Engineer: A histidine in a target loop, touched by both helices of our 72-residue minibinder, marks this site on a GntR-family transcriptional regulator from Burkholderiaceae.

The target is: MKEVVENHRSKNADAEARTPGSLGLQTAAGAIYERLRVDIISCGLPPGFKLRLNDISKRYGCGPIPIREALSRLAAEALVVYSNQKGFAVAPVSTKSLMDLAQARAWTSEVAMREAVLRGDDEWEERVLLSYHRLSKVHRYSSENPRVVNPLYDRPHREFHKALFSGCGSEWMIDACMHLFDHAERYRNLSRHAVVLPRENEHKLMVDAALARNVEEAVRLIQQHVLLTAQIVRENS

The starting binder, our first incumbent, is: MTEEERLKYEIGRNIAKAAWAAALIYQLLQELIDDDDDEEEKKAYELYQKIYSALDDARAYAAREFGVKSNI

Predicted structure:
């Protein structure tokens, strides 16, 4: 018998049904949140785009309560802004904010990478290798449709960076790093038409340094990666 | 780098700068457009999409015909 307080634990009662009403409300707000989040980070919804409840309702086929919940979650992450005069909008961009973000990322990534390389165990090493392997199997730009960034790239890319930090021993630090990562990805996606630059496989170099437990090299590589990426975006803004 | 490589680099760079400019124009228009002016919002977004689509076409052409690609 299931359906008790252990609804997340579905050993015996998974079949009793995930009641659409209860899970549906949570799923609706969660689904809208995830779809908006993807669209904001990919710049499918560009910076400054006004997020009106009626338009979102038509676009996603849902009522106002789940939409407001999703927008409030996005505002708490600063991916959305709210003002009494303007309502909800996708957060703006600027080169000043980009460089501020990059510096914060460099500081937090140094700490997270240092601690991950010092503290990471065999399971951390396996997560890093597996996530890199998955990332290496996708190309960011589709050769078949070069107008479109490969939609299958973003998740493996995010999971790889998260895996690198996951050995640091602090979920708070991991969450902080990934919050800043998501904001930086928005800037990279805005610049996706960029710039053919000769660059080494920075992700592979970071894996090699991390697994060799070369702390100072791993830290140098992540800071360089963060700051160089921001510099490239700025030079192309 | 070769002259051909330099030209490819400059094409990609200038497409990216144009895309950034389009996004900033759209962002600035949002500051001028009244919140309840749905028609002006629609016009501004459609203009952004037209510019963005044209830059996507330019990128696709450069990539397909000349191997210009992003590494950002």

Analyst: Every structure and every shift in binding here is computed, with no measurement to confirm it. Residues are the binder's unless I assign them to the target.

Engineer: Do Q to I at position 27 and D to Y at position 36 leave affinity intact?

Analyst: No, predicted affinity drops. Q27 rests against target P92 and hydrogen-bonds to the backbone of target V93, which isoleucine's side chain cannot do. D36 only grazes target R52. The mutant has no reliable pose, so blaming that bond is an inference.

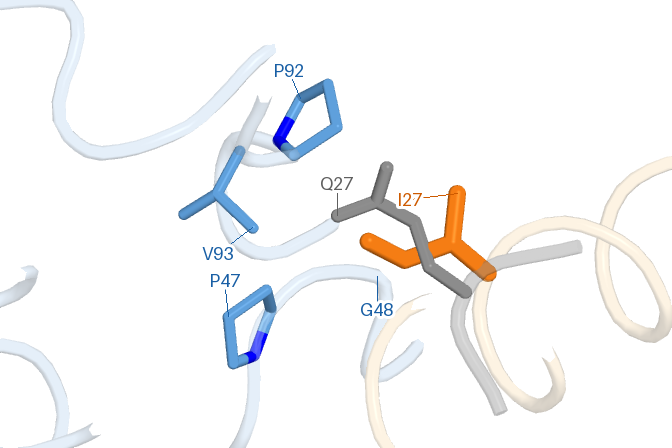
Q to I at position 27 near target P92 and V93, with the old side chain gray, the new orange and target residues blue. These views use one predicted model apiece and draw its polar contacts as dashes; the discussion ignores those that don't recur across predictions.

Engineer: What's the effect of Q to W at position 27, E to Y at position 41 and S to D at position 53?

Analyst: Negative, by prediction. Tyrosine cannot keep E41's salt bridge to target K50, and the hydrogen bonds of Q27 and S53 are also at risk. The new contacts are uncertain, and no replacement can be singled out.

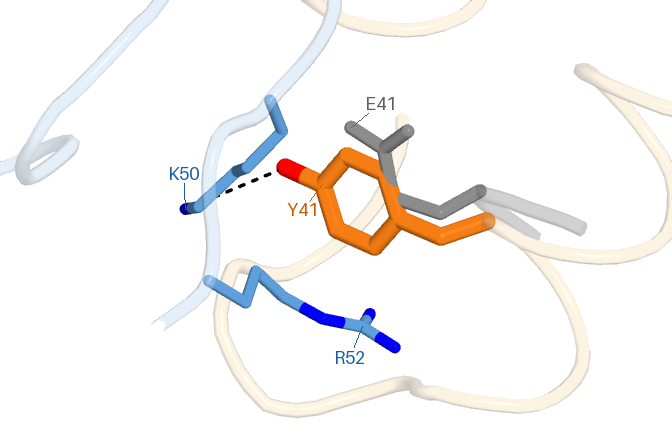
E to Y at position 41, beside target K50 and R52.

Engineer: Is W to N at position 20 with D to L at position 35 an improvement?

Analyst: No, a large predicted regression. W20 sits among target V93, Y187, L190 and V233, a hydrophobic patch that small, polar asparagine probably cannot cover. Leucine also forfeits D35's salt bridge to target K50. No dependable pose emerges.

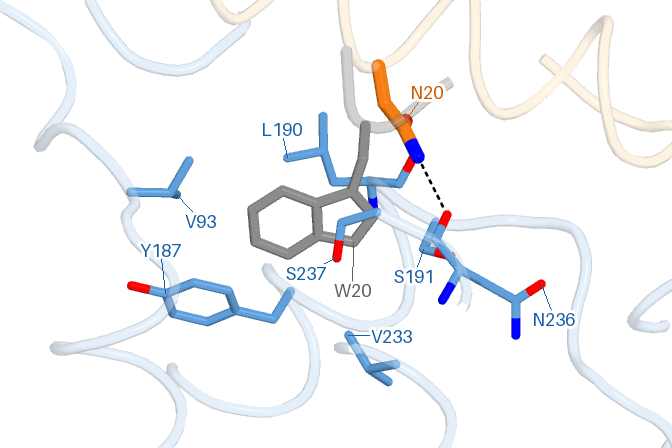
W to N at position 20, among target V93, Y187, L190 and V233.

Engineer: Tell me whether Y to Q at position 9 with K to L at position 69 gains or loses affinity.

Analyst: Neither; modelled affinity is about unchanged. Q9 keeps tyrosine's contact with target L197 but drops target V195, and position 69 stays marginal. R13 gains a salt bridge to target E235, perhaps compensating.

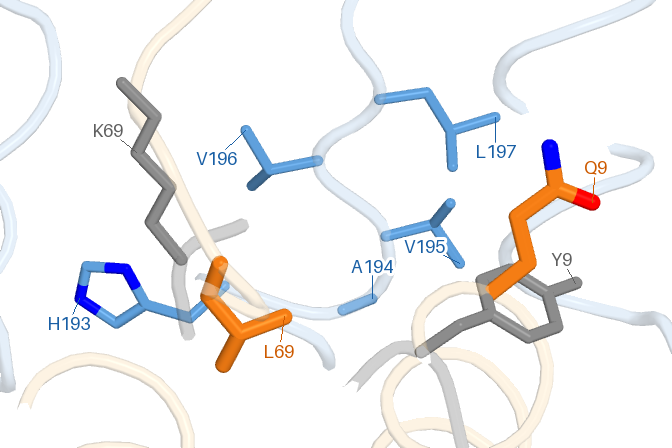
Y to Q at position 9 and K to L at position 69, along target H193 through L197.

Engineer: Would S to W at position 53 with N to D at position 71 be a step backward?

Analyst: Yes, predicted binding worsens. S53 hydrogen-bonds to target R147, and N71 lies against target V196. Added bulk or added charge could be responsible, but the pose is too uncertain to say.

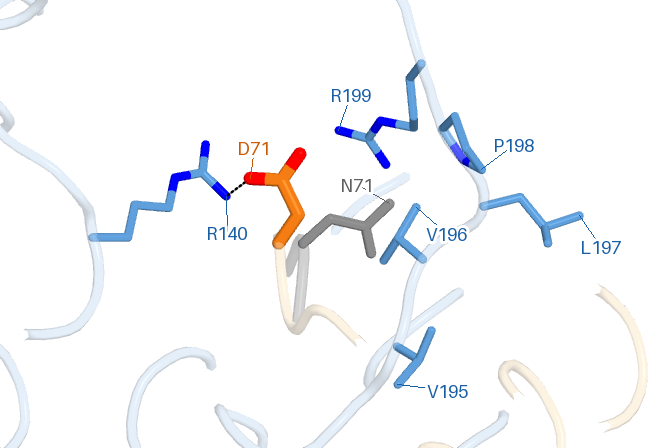
N to D at position 71, near target R140 and V196.

Engineer: Tell me plainly whether R to V at position 13 with D to N at position 56 helps or harms.

Analyst: Neither, really, as computed. V13 loses arginine's contact with target N236, N56 loses aspartate's hydrogen bond to target H193, and W20 loses its bond to target S191. These seem dispensable here, or offset by new packing on target V93 and S94.

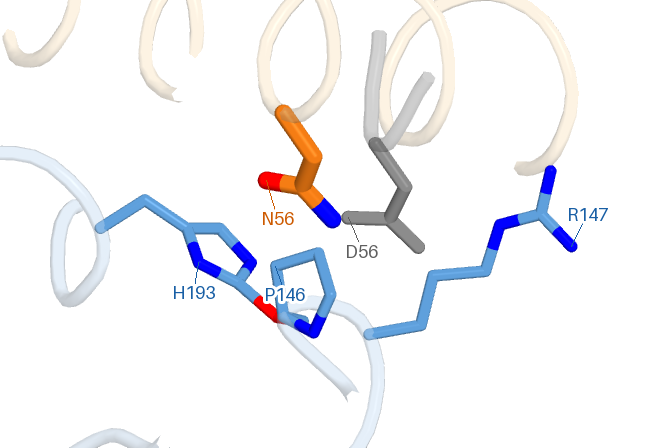
D to N at position 56, beside target P146, R147 and H193.

Engineer: Does affinity survive Q to M at position 27, D to W at position 37 and D to A at position 57?

Analyst: No, it is predicted to fall. D37 is peripheral, but the other replacements remove the groups behind Q27's hydrogen bond and D57's salt bridge to target R147. Either loss might matter; the new arrangement is unresolved.

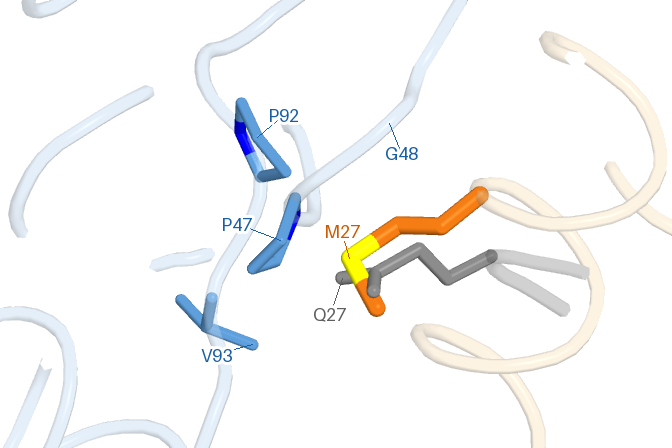
Q to M at position 27, near target P92 and V93.

Engineer: How about Q to D at position 30?

Analyst: Negative, in the prediction. Q30, late in the first helix, lies against target G48 and K50. Aspartate is shorter and less comfortable in helices, which may outweigh any attraction to the lysine, though no trustworthy pose supports this.

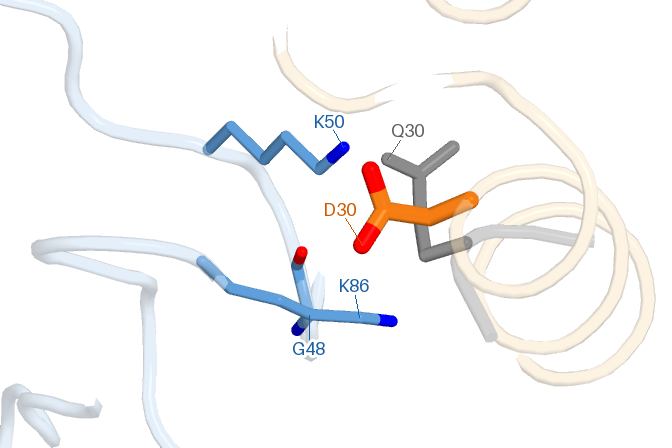
Q to D at position 30, beside target G48, K50 and K86.

Engineer: Do A to D at position 19, D to E at position 35 and S to D at position 70 improve binding?

Analyst: No, they give a computed regression, with no settled pose. A19 skims target L190, and S70 hydrogen-bonds to target Y141, so both new charges may meet unsuitable surfaces. E35 preserves the charge facing target K50 but lengthens its reach.

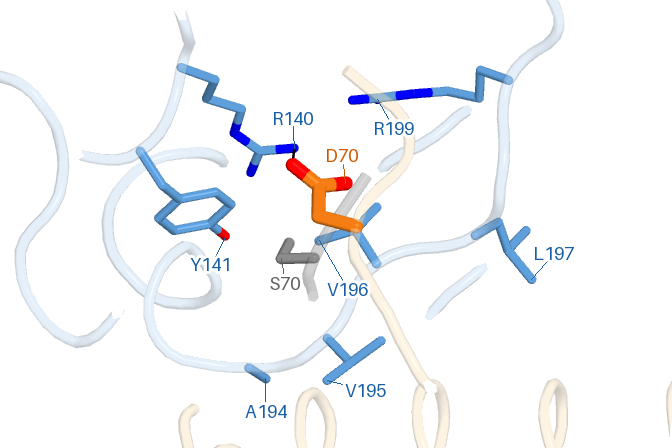
S to D at position 70, near target Y141, A194 and V195.

Engineer: Does S to E at position 53 gain or lose affinity?

Analyst: Neither; expected affinity holds. Serine's hydrogen bond to target R147 gives way to a glancing contact, so nearby opposite charges need not form a salt bridge. The starting binder remains the incumbent.

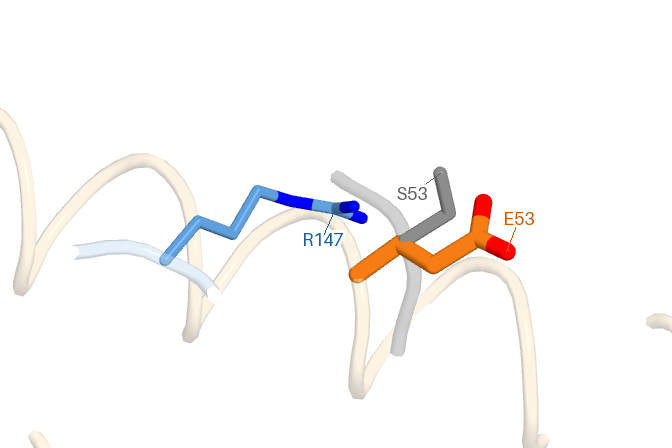
S to E at position 53, beside target R147.

Engineer: Would R to M at position 59 be a step backward?

Analyst: No, a predicted step forward, and this mutant becomes the incumbent. In the second helix, R59 touches target Y141 and H193 and bonds to the backbone of target P146. Methionine keeps only the histidine contact, so contacts alone don't explain the gain. Removing positive charge near target R147 and R192 may relieve repulsion.

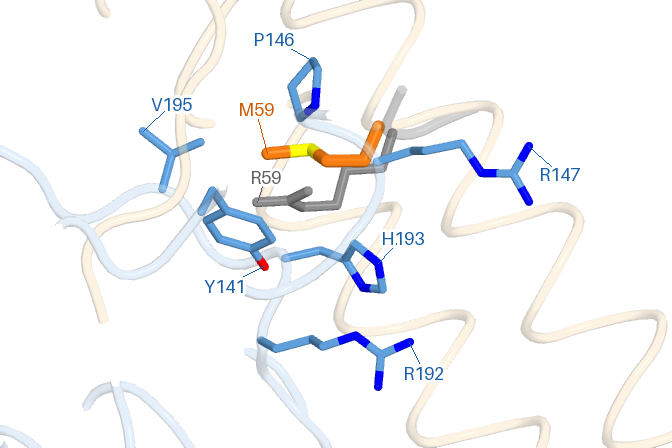
R to M at position 59, among target Y141, R147, R192 and H193.

Engineer: Plainly, do Y to H at position 48, S to G at position 70 and I to L at position 72 help or harm?

Analyst: Neither, by prediction, so the incumbent stays. H48 still meets target P46, G70 gives up serine's hydrogen bonds, and L72 packs less widely while keeping its backbone bonds to target R140 and R188. A new backbone bond between N71 and target A194 may compensate.

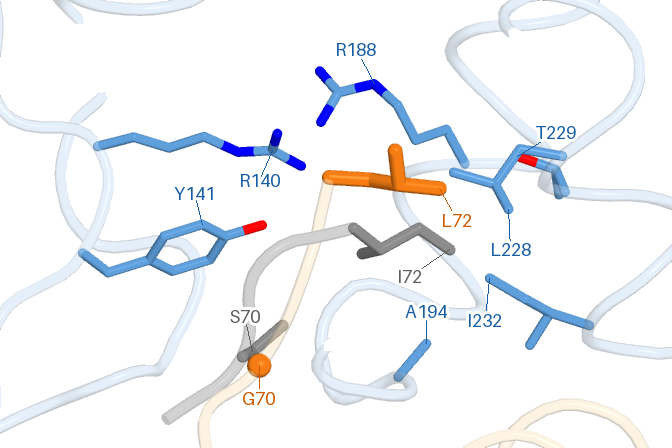
I to L at position 72 and S to G at position 70, near target R140, Y141 and R188.

Engineer: Do I to L at position 33 and D to P at position 56 leave affinity intact?

Analyst: No, predicted affinity drops sharply, without a credible pose. I33 bonds to target K50 through its backbone, which leucine could also do. D56 engages target R192 and H193 from within the second helix, so I suspect proline both removes those contacts and distorts the helix.

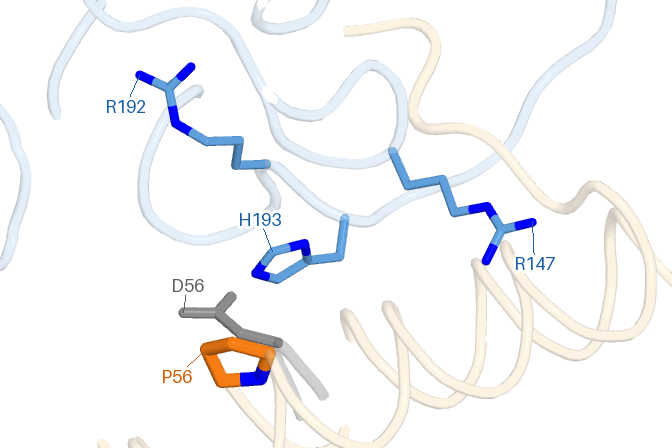
D to P at position 56, beside target R147, R192 and H193.

Engineer: A verdict on Q to I at position 30, Y to W at position 45 and A to S at position 60?

Analyst: Negative, as modelled. I30 still touches target K50 but loses the backbone bond to it and the contact with target G48. W45 stays on target P46 and F49 without tyrosine's bond to target G44, and position 60 loosens from target R147. Lost hydrogen bonds plausibly contribute.

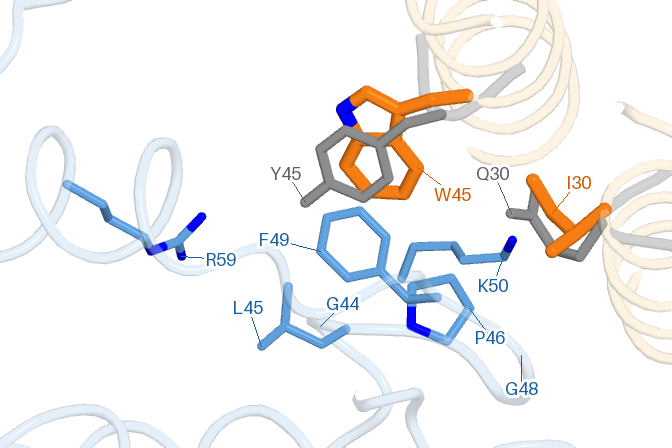
Y to W at position 45 and Q to I at position 30, along target G44, P46, F49 and K50.

Engineer: Is D to Y at position 35 an improvement?

Analyst: No; predicted binding is neither better nor worse, and the incumbent stands. This loop residue loses its salt bridge to target K50, keeps its backbone bond to target R52 and spreads across target Q85, K86 and G87. Packing apparently substitutes for charge.

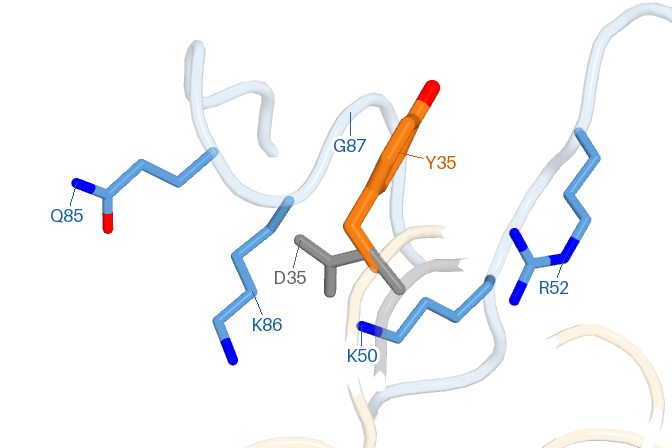
D to Y at position 35, among target K50, R52, Q85 and K86.

Engineer: Does A to L at position 19 with Q to R at position 49 gain or lose affinity?

Analyst: It gains predicted affinity and becomes the incumbent. L19 settles against target L190, which alanine scarcely reaches. R49 hydrogen-bonds to the backbone of target G44, where glutamine has no lasting contact. Both larger side chains seem to close gaps, though their contributions cannot be separated.

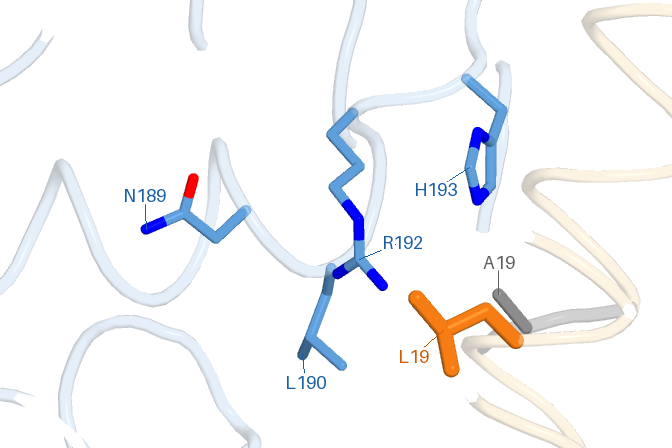
A to L at position 19, beside target L190 and H193.

Engineer: Would E to K at position 31, D to N at position 34 and D to Q at position 38 set us back?

Analyst: No, predicted binding stands still, so none is carried forward. Positions 31 and 34 lose only faint contacts, and Q38 still touches target R52 without aspartate's salt bridge. These acidic groups appear to contribute little overall.

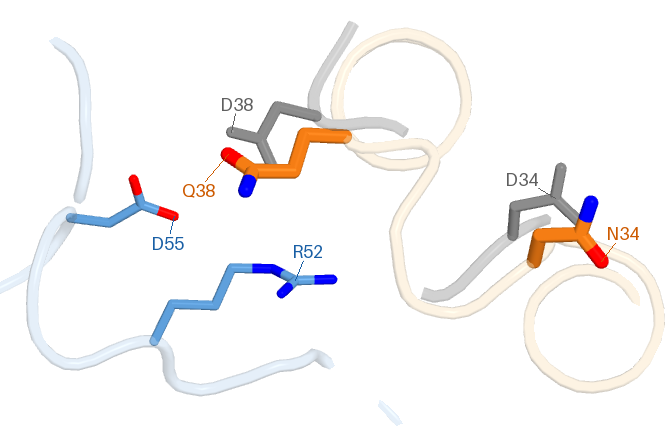
D to Q at position 38 and D to N at position 34, near target R52 and D55.

Engineer: Tell me plainly whether I to L at position 15, A to S at position 16 and S to A at position 70 help or harm.

Analyst: They help predicted binding, giving a new incumbent. L15 keeps isoleucine's contact with target H193. S16 adds hydrogen bonds to the backbone of target S191, H193 and A194, while A70 sheds serine's bonds but stays against target Y141 and H193. The new hydroxyl is a plausible cause, though no mutant isolates it.

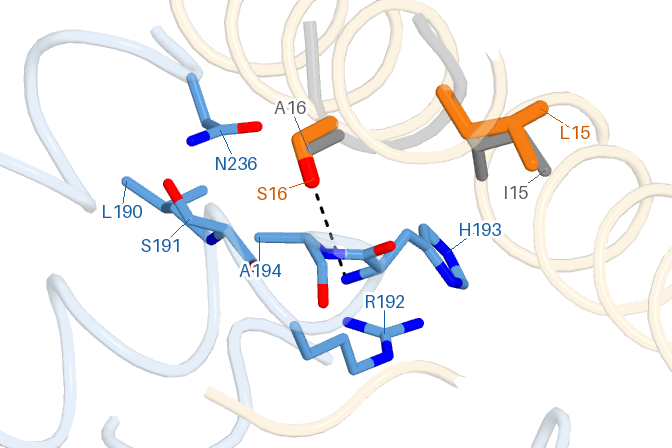
A to S at position 16 and I to L at position 15, near target S191, H193 and A194.

Engineer: Which design is best overall?

Analyst: This incumbent, carrying L15, S16, L19, R49, M59 and A70. It has a confidently modelled interface and is predicted to bind far better than the start.

Its sequence is: MTEEERLKYEIGRNLSKALWAAALIYQLLQELIDDDDDEEEKKAYELYRKIYSALDDAMAYAAREFGVKANI

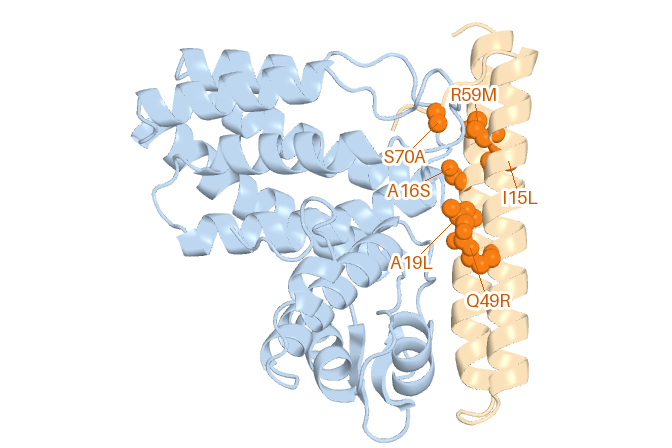
The final complex, with the target pale blue, the binder pale orange and side chains differing from the start as orange spheres.

Engineer: What does this target want from a binder?

Analyst: The predictions favor hydrophobic W20 and L19 around target L190, and uncharged L15, M59 and A70 around target H193. They also favor side chains that hydrogen-bond to the target's backbone, as small S16, Q27 and long R49 do, along with Q30 beside target G48 and aromatic rings over target P46 and F49. Among these preferences, only M59 and Q30 rest on single replacements.

Acidic residues face the target's lysines and arginines, but those at positions 35, 38 and 56 can give way to certain neutral side chains. Mostly from combined replacements, the predictions argue against a small polar residue at 20, proline at 56, hydrophobic residues at 27 and aspartate at 19 or 30.